# Reading a minibinder's interface with a phage tail assembly protein

The starting design is a 78-residue minibinder that lays two helices against a phage tail assembly protein from Eubacteriales. All structures and binding effects here are computed, not measured.

Target: MTTVYDFELPKGYVDSAGEIHRRGKMRLATAGDEISATKDPRVLGNPSYLTVVILSRVIVELEGMDVIAPTTVEQLFTADLAFLQDMYQRINDVEPPVMQVVCPSCGCVHEVPINFTREG

Starting design: SRLERFIIQRNMAKFVINVYSKQIAKYGRVLASVIENREEGDKEAEQLIKDLIDILKMVKRLRAMAYQQLKDNIEAFQ

Co-folded model of the target and the binder:
Amino acid sequence: MTTVYDFELPKGYVDSAGEIHRRGKMRLATAGDEISATKDPRVLGNPSYLTVVILSRVIVELEGMDVIAPTTVEQLFTADLAFLQDMYQRINDVEPPVMQVVCPSCGCVHEVPINFTREG
Amino acid sequence: SRLERFIIQRNMAKFVINVYSKQIAKYGRVLASVIENREEGDKEAEQLIKDLIDILKMVKRLRAMAYQQLKDNIEAFQ
Repeated sequence: MTTVYDFELPKGYVDSAGEIHRRGKMRLATAGDEISATKDPRVLGNPSYLTVVILSRVIVELEGMDVIAPTTVEQLFTADLAFLQDMYQRINDVEPPVMQVVCPSCGCVHEVPINFTREG
Repeated sequence: SRLERFIIQRNMAKFVINVYSKQIAKYGRVLASVIENREEGDKEAEQLIKDLIDILKMVKRLRAMAYQQLKDNIEAFQ
């Protein structure tokens, strides 16, 4: 099972030194990632900000960068952001063999086997 | 530009609505399965059911807010 996917941004992230970073890696999101991002105060006040928080969590590499943070995602060209949103949806469309369930009160994570037939 | 900001905001709303909708569907199927398969006195299953209901309520609320943001953004742009 592939859990990390390579990508190349259409335009590339331009850092403060003017260097362009195009190649990176995105990992599969877990239910824990999505729920933790949902609890971010910026997301609670603006549900659309989930894009920024969740992408910053799942982008594990952008070549030449030491740290990838929400502000990195905010600075992306529109074409690059759209590319990453589409990629996120495509690689995470496959249902995992277990589902993580996160308690909204305490953040405890439960793993529940998914044992049902998918209707096509 | 005004058009660019509209497109960014619209795409963000549509993206998160999709993420929330998939989560609602997944948790809903798990909840139905746990309810159907639970045994009397299974305290772990009862706690899981409670947690799933709470998560579903939270995600449904956030999705509703995102739908409203999308609607408001479209109206303001027109």

On the binder's first helix, Phe15 sits among target helices and Tyr20 hydrogen-bonds to the backbone of target Pro47. The second helix runs past target Val101, Pro104 and Pro47.

## Nonpolar contacts on both helices

Binder Ala13 grazes target Ser48, while binder Ile55 rests on target Val101, Val102 and Pro104. How does a design with Ala13Ile and Ile55Leu compare with the start?

Result: It is predicted to outperform the start, and both swaps carry forward. Ile13 still grazes target Ser48 and Leu55 only brushes target Ile35, so the contacts do not explain the gain.

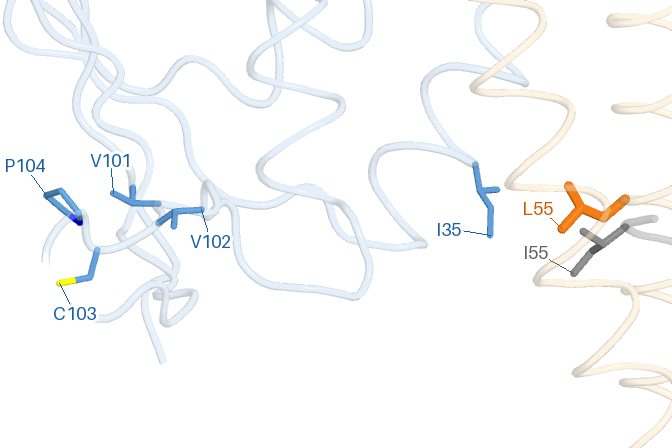
Ile55Leu, old side chain gray and new orange, with target Ile35, Val101, Val102 and Pro104 in blue. The close-ups each come from a single predicted structure, whose polar contacts are dashed; a bond that most other predictions lack is treated as absent in the text.

Binder Val19 meets target Leu50, and binder Leu62 lies against target Thr38, Leu44 and Pro47. Do Val19Ala and Leu62Asp improve binding?

Result: No, predicted binding is far worse, with no reliable placement. Burying a charge and shrinking a nonpolar contact could both contribute.

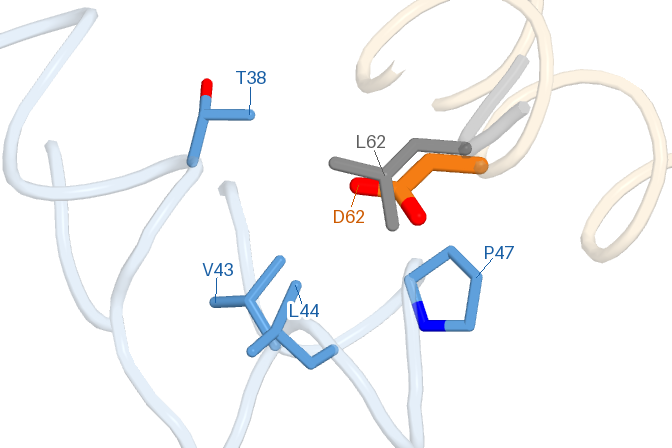
Leu62Asp beside target Thr38, Val43, Leu44 and Pro47.

## The middle of the first helix

Binder Phe15 nestles among target Thr51, Gln85, Tyr88 and Gln89, and binder Val16 touches target Ser48 and Leu50. Do Phe15Leu and Val16Phe make a poorer binder?

Result: Yes, a far poorer one in prediction, and its position is uncertain. Moving the ring may empty one site and crowd another.

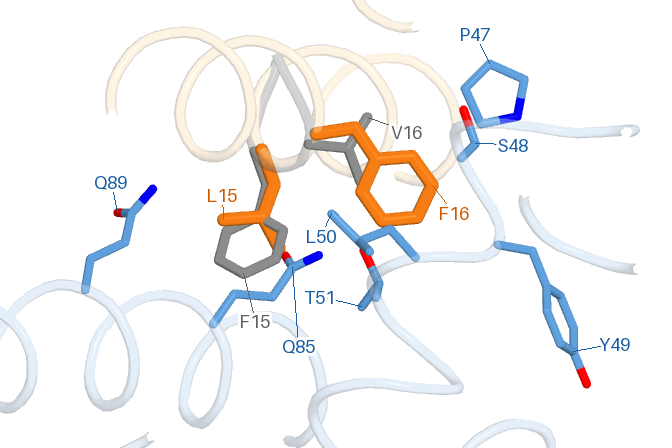
Phe15Leu and Val16Phe laid onto the earlier pose, near target Ser48, Leu50, Thr51 and Gln85.

Binder Gln23 just reaches target Glu34 and Thr38. Does Gln23His damage binding?

Result: It does; modelled binding suffers. His23 touches and hydrogen-bonds to target Glu34, but binder Met58 leaves target Lys39. Perhaps the rigid ring fits awkwardly.

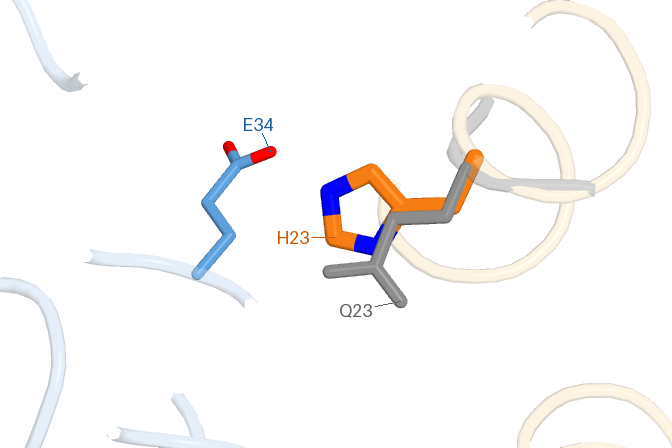
Gln23His beside target Glu34, with the old binder laid onto the new pose.

Phe15His changes the ring beside target Thr51, Gln85, Tyr88 and Gln89. How does it compare with the best design so far?

Result: Its predicted affinity falls short. His15 touches target Gln85 and hydrogen-bonds to target Gln89 but loses the other partners, suggesting that a smaller, polar ring fills this site poorly.

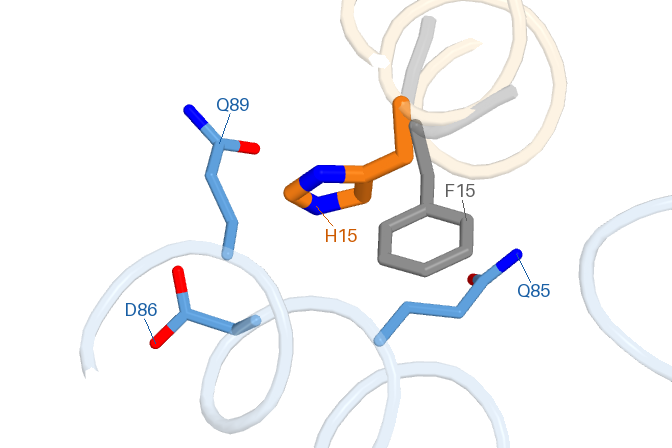
Phe15His near target Gln85 and Gln89, with the old binder laid onto the new pose.

## Around target Pro47, Gln85 and Glu34

Binder Met12 touches target Leu81. On the second helix, Gln69 hydrogen-bonds to target Asn46 and Ser48 and leans on target Pro47. Do Met12Gln and Gln69Tyr strengthen binding?

Result: No, the design is expected to bind worse. Gln12 keeps its partner, but Tyr69 merely skims target Ser48. The lost hydrogen bonds may be responsible.

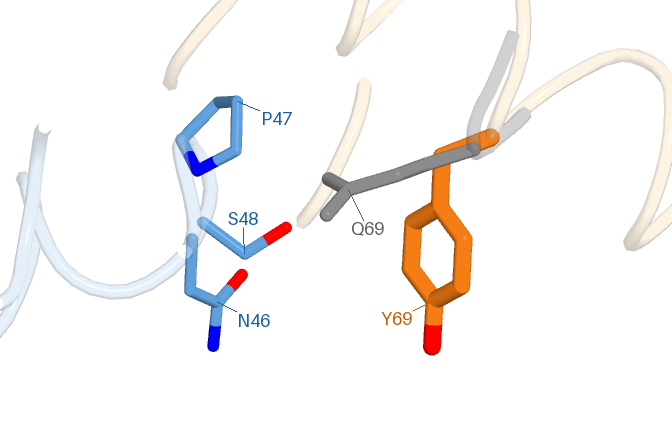
Gln69Tyr beside target Asn46, Pro47 and Ser48.

Binder Tyr27 brushes target Ala31 and Ile35, while binder Phe15 fills its site by target Tyr88. Is a design with Phe15Ile and Tyr27Val a poorer binder?

Result: Yes, it is computed to be much poorer. Ile15 retains only target Gln85 and Gln89, and Val27 has no lasting partner. Both branched replacements probably lack the rings' reach.

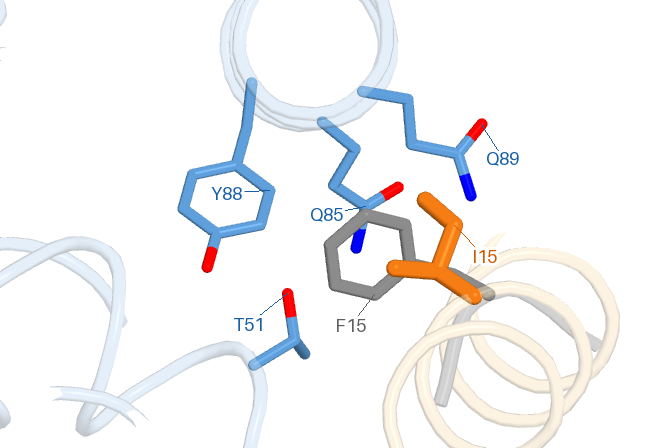
Phe15Ile among target Thr51, Gln85, Tyr88 and Gln89.

Binder Met65 rests on target Pro47, and binder Gln23 grazes target Glu34 and Thr38. Do Gln23His and Met65Val together harm binding?

Result: They do; predicted binding suffers badly, and no dependable pose emerges. Gln23His alone costs less, so the shorter Val65 probably adds to the damage.

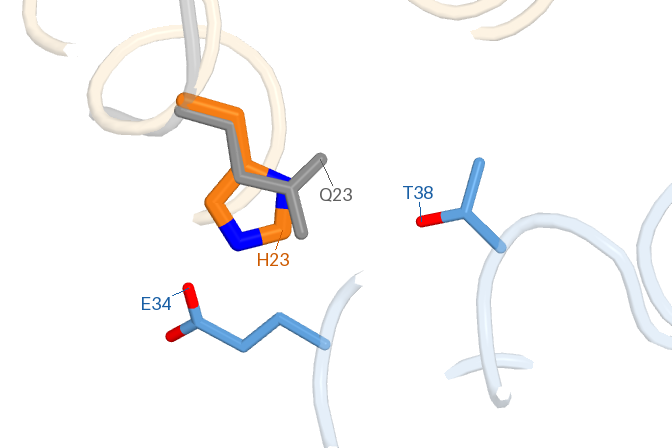
Gln23His beside target Glu34 and Thr38.

Binder Lys22 lightly touches target Gln89, also a partner of binder Phe15. How do Phe15Leu and Lys22Arg fare against the best design so far?

Result: They fall short in predicted affinity. Arg22 forms a salt bridge with target Glu34, which apparently cannot make up for Leu15 losing target Thr51 and Tyr88.

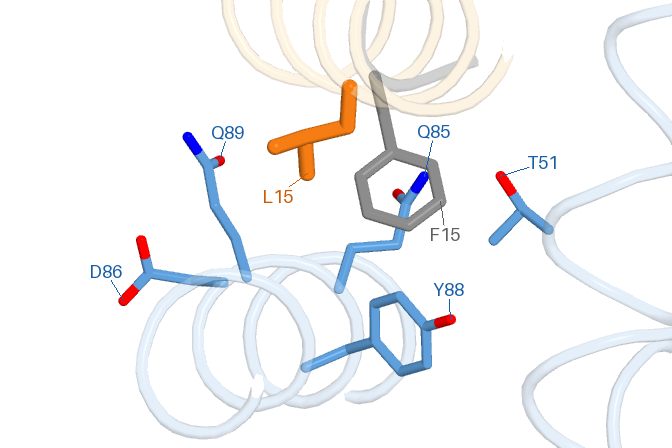
Phe15Leu among target Thr51, Gln85, Tyr88 and Gln89.

## The second helix and its neighbors

Binder Ala66 sits against target Pro47. Does Ala66Arg make binding tighter?

Result: No, modelled binding is far weaker, with no trustworthy placement. A long, charged side chain probably cannot fit where a methyl group does.

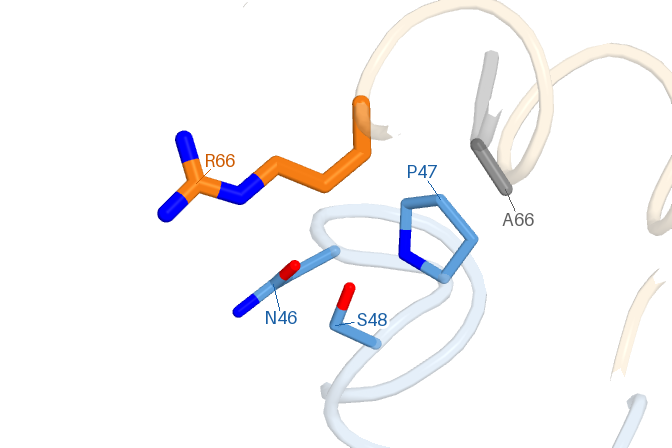
Ala66Arg laid onto the earlier pose, near target Asn46, Pro47 and Ser48.

Binder Met58 contacts target Lys39 and Leu44. Does Met58Gln, together with Ala66Arg beside target Pro47, give a poorer binder?

Result: Yes, a far poorer one is predicted, again without a settled pose. Ala66Arg does that alone, so the effect of Met58Gln remains unclear.

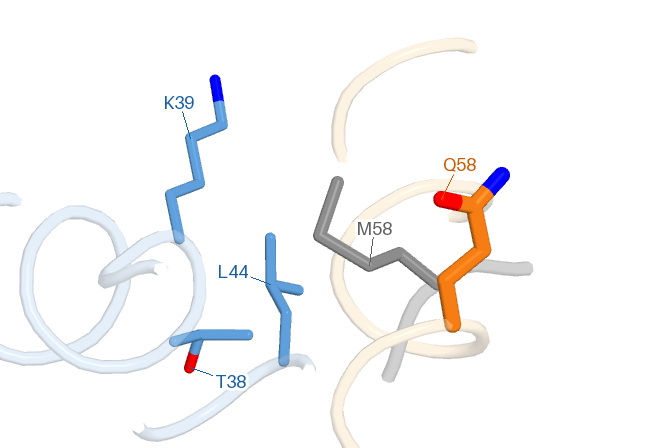
Met58Gln laid onto the earlier pose, near target Thr38, Lys39 and Leu44.

Binder Gln23 skims target Glu34 and Thr38, as binder Leu55 does target Ile35. Do Gln23Lys and Leu55Met damage binding?

Result: They do; computed binding drops sharply, and the binder cannot be placed reliably. Lysine might seem to suit target Glu34, but there are no contacts to show which swap hurts.

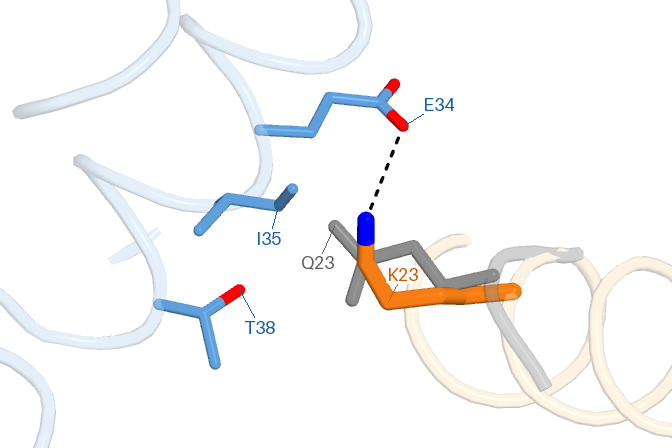
Gln23Lys beside target Glu34, Ile35 and Thr38.

Binder Lys26 has no steady partner, whereas binder Gln69 hydrogen-bonds to target Asn46 and Ser48. How do Lys26Ser and Gln69Met compare with the best design so far?

Result: They trail it in predicted affinity. Ser26 is also unengaged, and Met69 keeps target Pro47 but forfeits the hydrogen bonds, again a plausible cost.

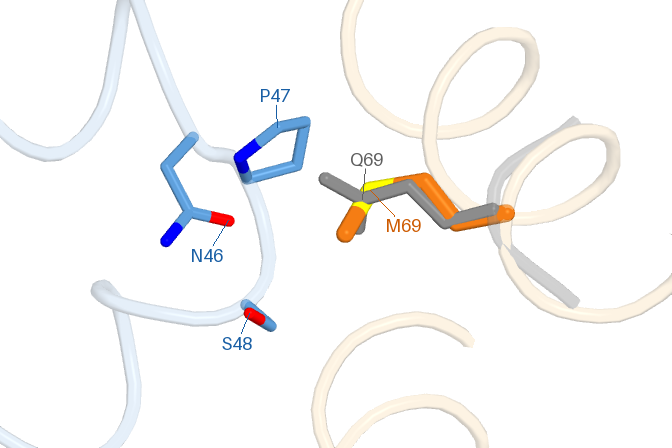
Gln69Met beside target Asn46, Pro47 and Ser48.

## Along the first helix

Gln23Met replaces the amide that grazes target Glu34 and Thr38. Does it improve binding?

Result: Yes, predicted binding rises greatly, and this becomes the best design so far. Met23 settles against both residues. A flexible, nonpolar chain likely covers their carbon atoms better than the polar alternatives do.

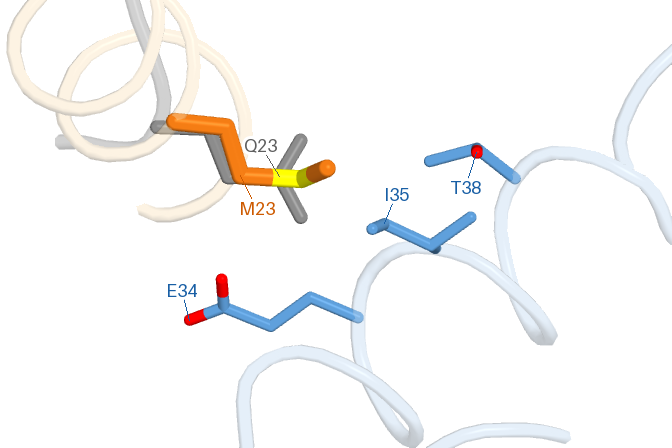
Gln23Met beside target Glu34, Ile35 and Thr38.

With Met23 in place, binder Phe15 still contacts target Thr51, Gln85, Tyr88 and Gln89. Does Phe15Leu alone make a poorer binder?

Result: Yes, a far poorer one as modelled. Leu15 loses target Thr51 and Tyr88, and binder Val16 leaves target Leu50. New hydrogen bonds from the binder to target Gln85 and Gln89 seem unable to replace the ring's broad surface.

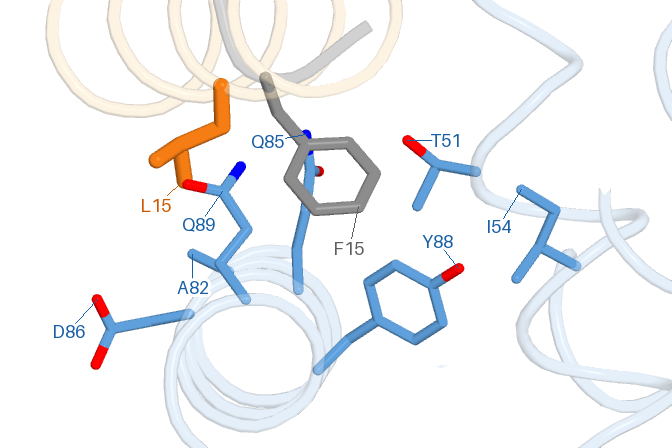
Phe15Leu among target Thr51, Ile54, Gln85, Tyr88 and Gln89.

Binder Ile8 now has no stable contact, and binder Val16 touches target Ser48 and Leu50. Do Ile8Lys and Val16Ala damage binding?

Result: They don't; predicted binding improves, and both are kept. Lys8 hydrogen-bonds to the backbone of target Glu74 and Leu76 and lies along target Thr78 and Leu81. Ala16 keeps both partners. Lysine may add an anchor while alanine lets the helix settle, but neither swap is tested alone.

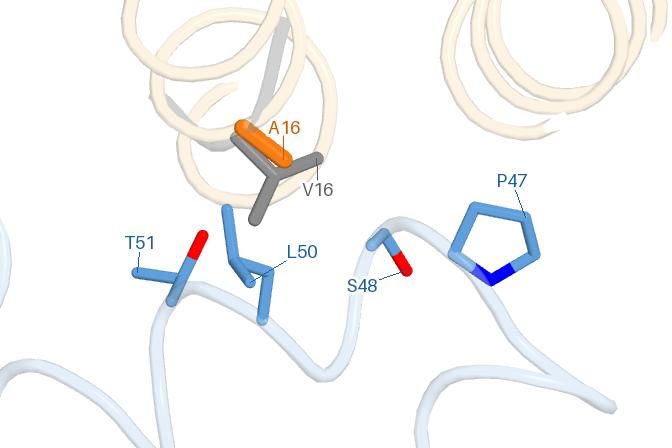
Val16Ala near target Ser48 and Leu50, with the old binder laid onto the new pose.

## The whole interface

The best design overall carries Ile8Lys, Ala13Ile, Val16Ala, Gln23Met and Ile55Leu, and is predicted to bind far better than the start.

Final design: SRLERFIKQRNMIKFAINVYSKMIAKYGRVLASVIENREEGDKEAEQLIKDLIDLLKMVKRLRAMAYQQLKDNIEAFQ

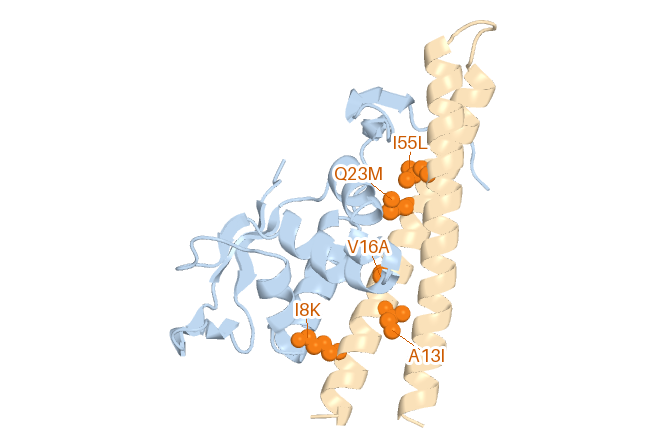
The final complex, target pale blue and binder pale orange, with side chains that differ from the start as orange spheres.

What does this target want? The predictions most clearly favor a phenyl ring at binder position 15, flexible nonpolar methionine at 23, and a small residue at 66 against target Pro47. Paired swaps suggest, less firmly, nonpolar side chains at binder positions 19, 62 and 65, hydrogen-bonding glutamine at 69, and lysine at 8 alongside alanine at 16.

They disfavor smaller side chains at 15, histidine at 23, arginine at 66 and probably a charge at 62. In these models, a new hydrogen bond or salt bridge does not repay the packing lost with binder Phe15.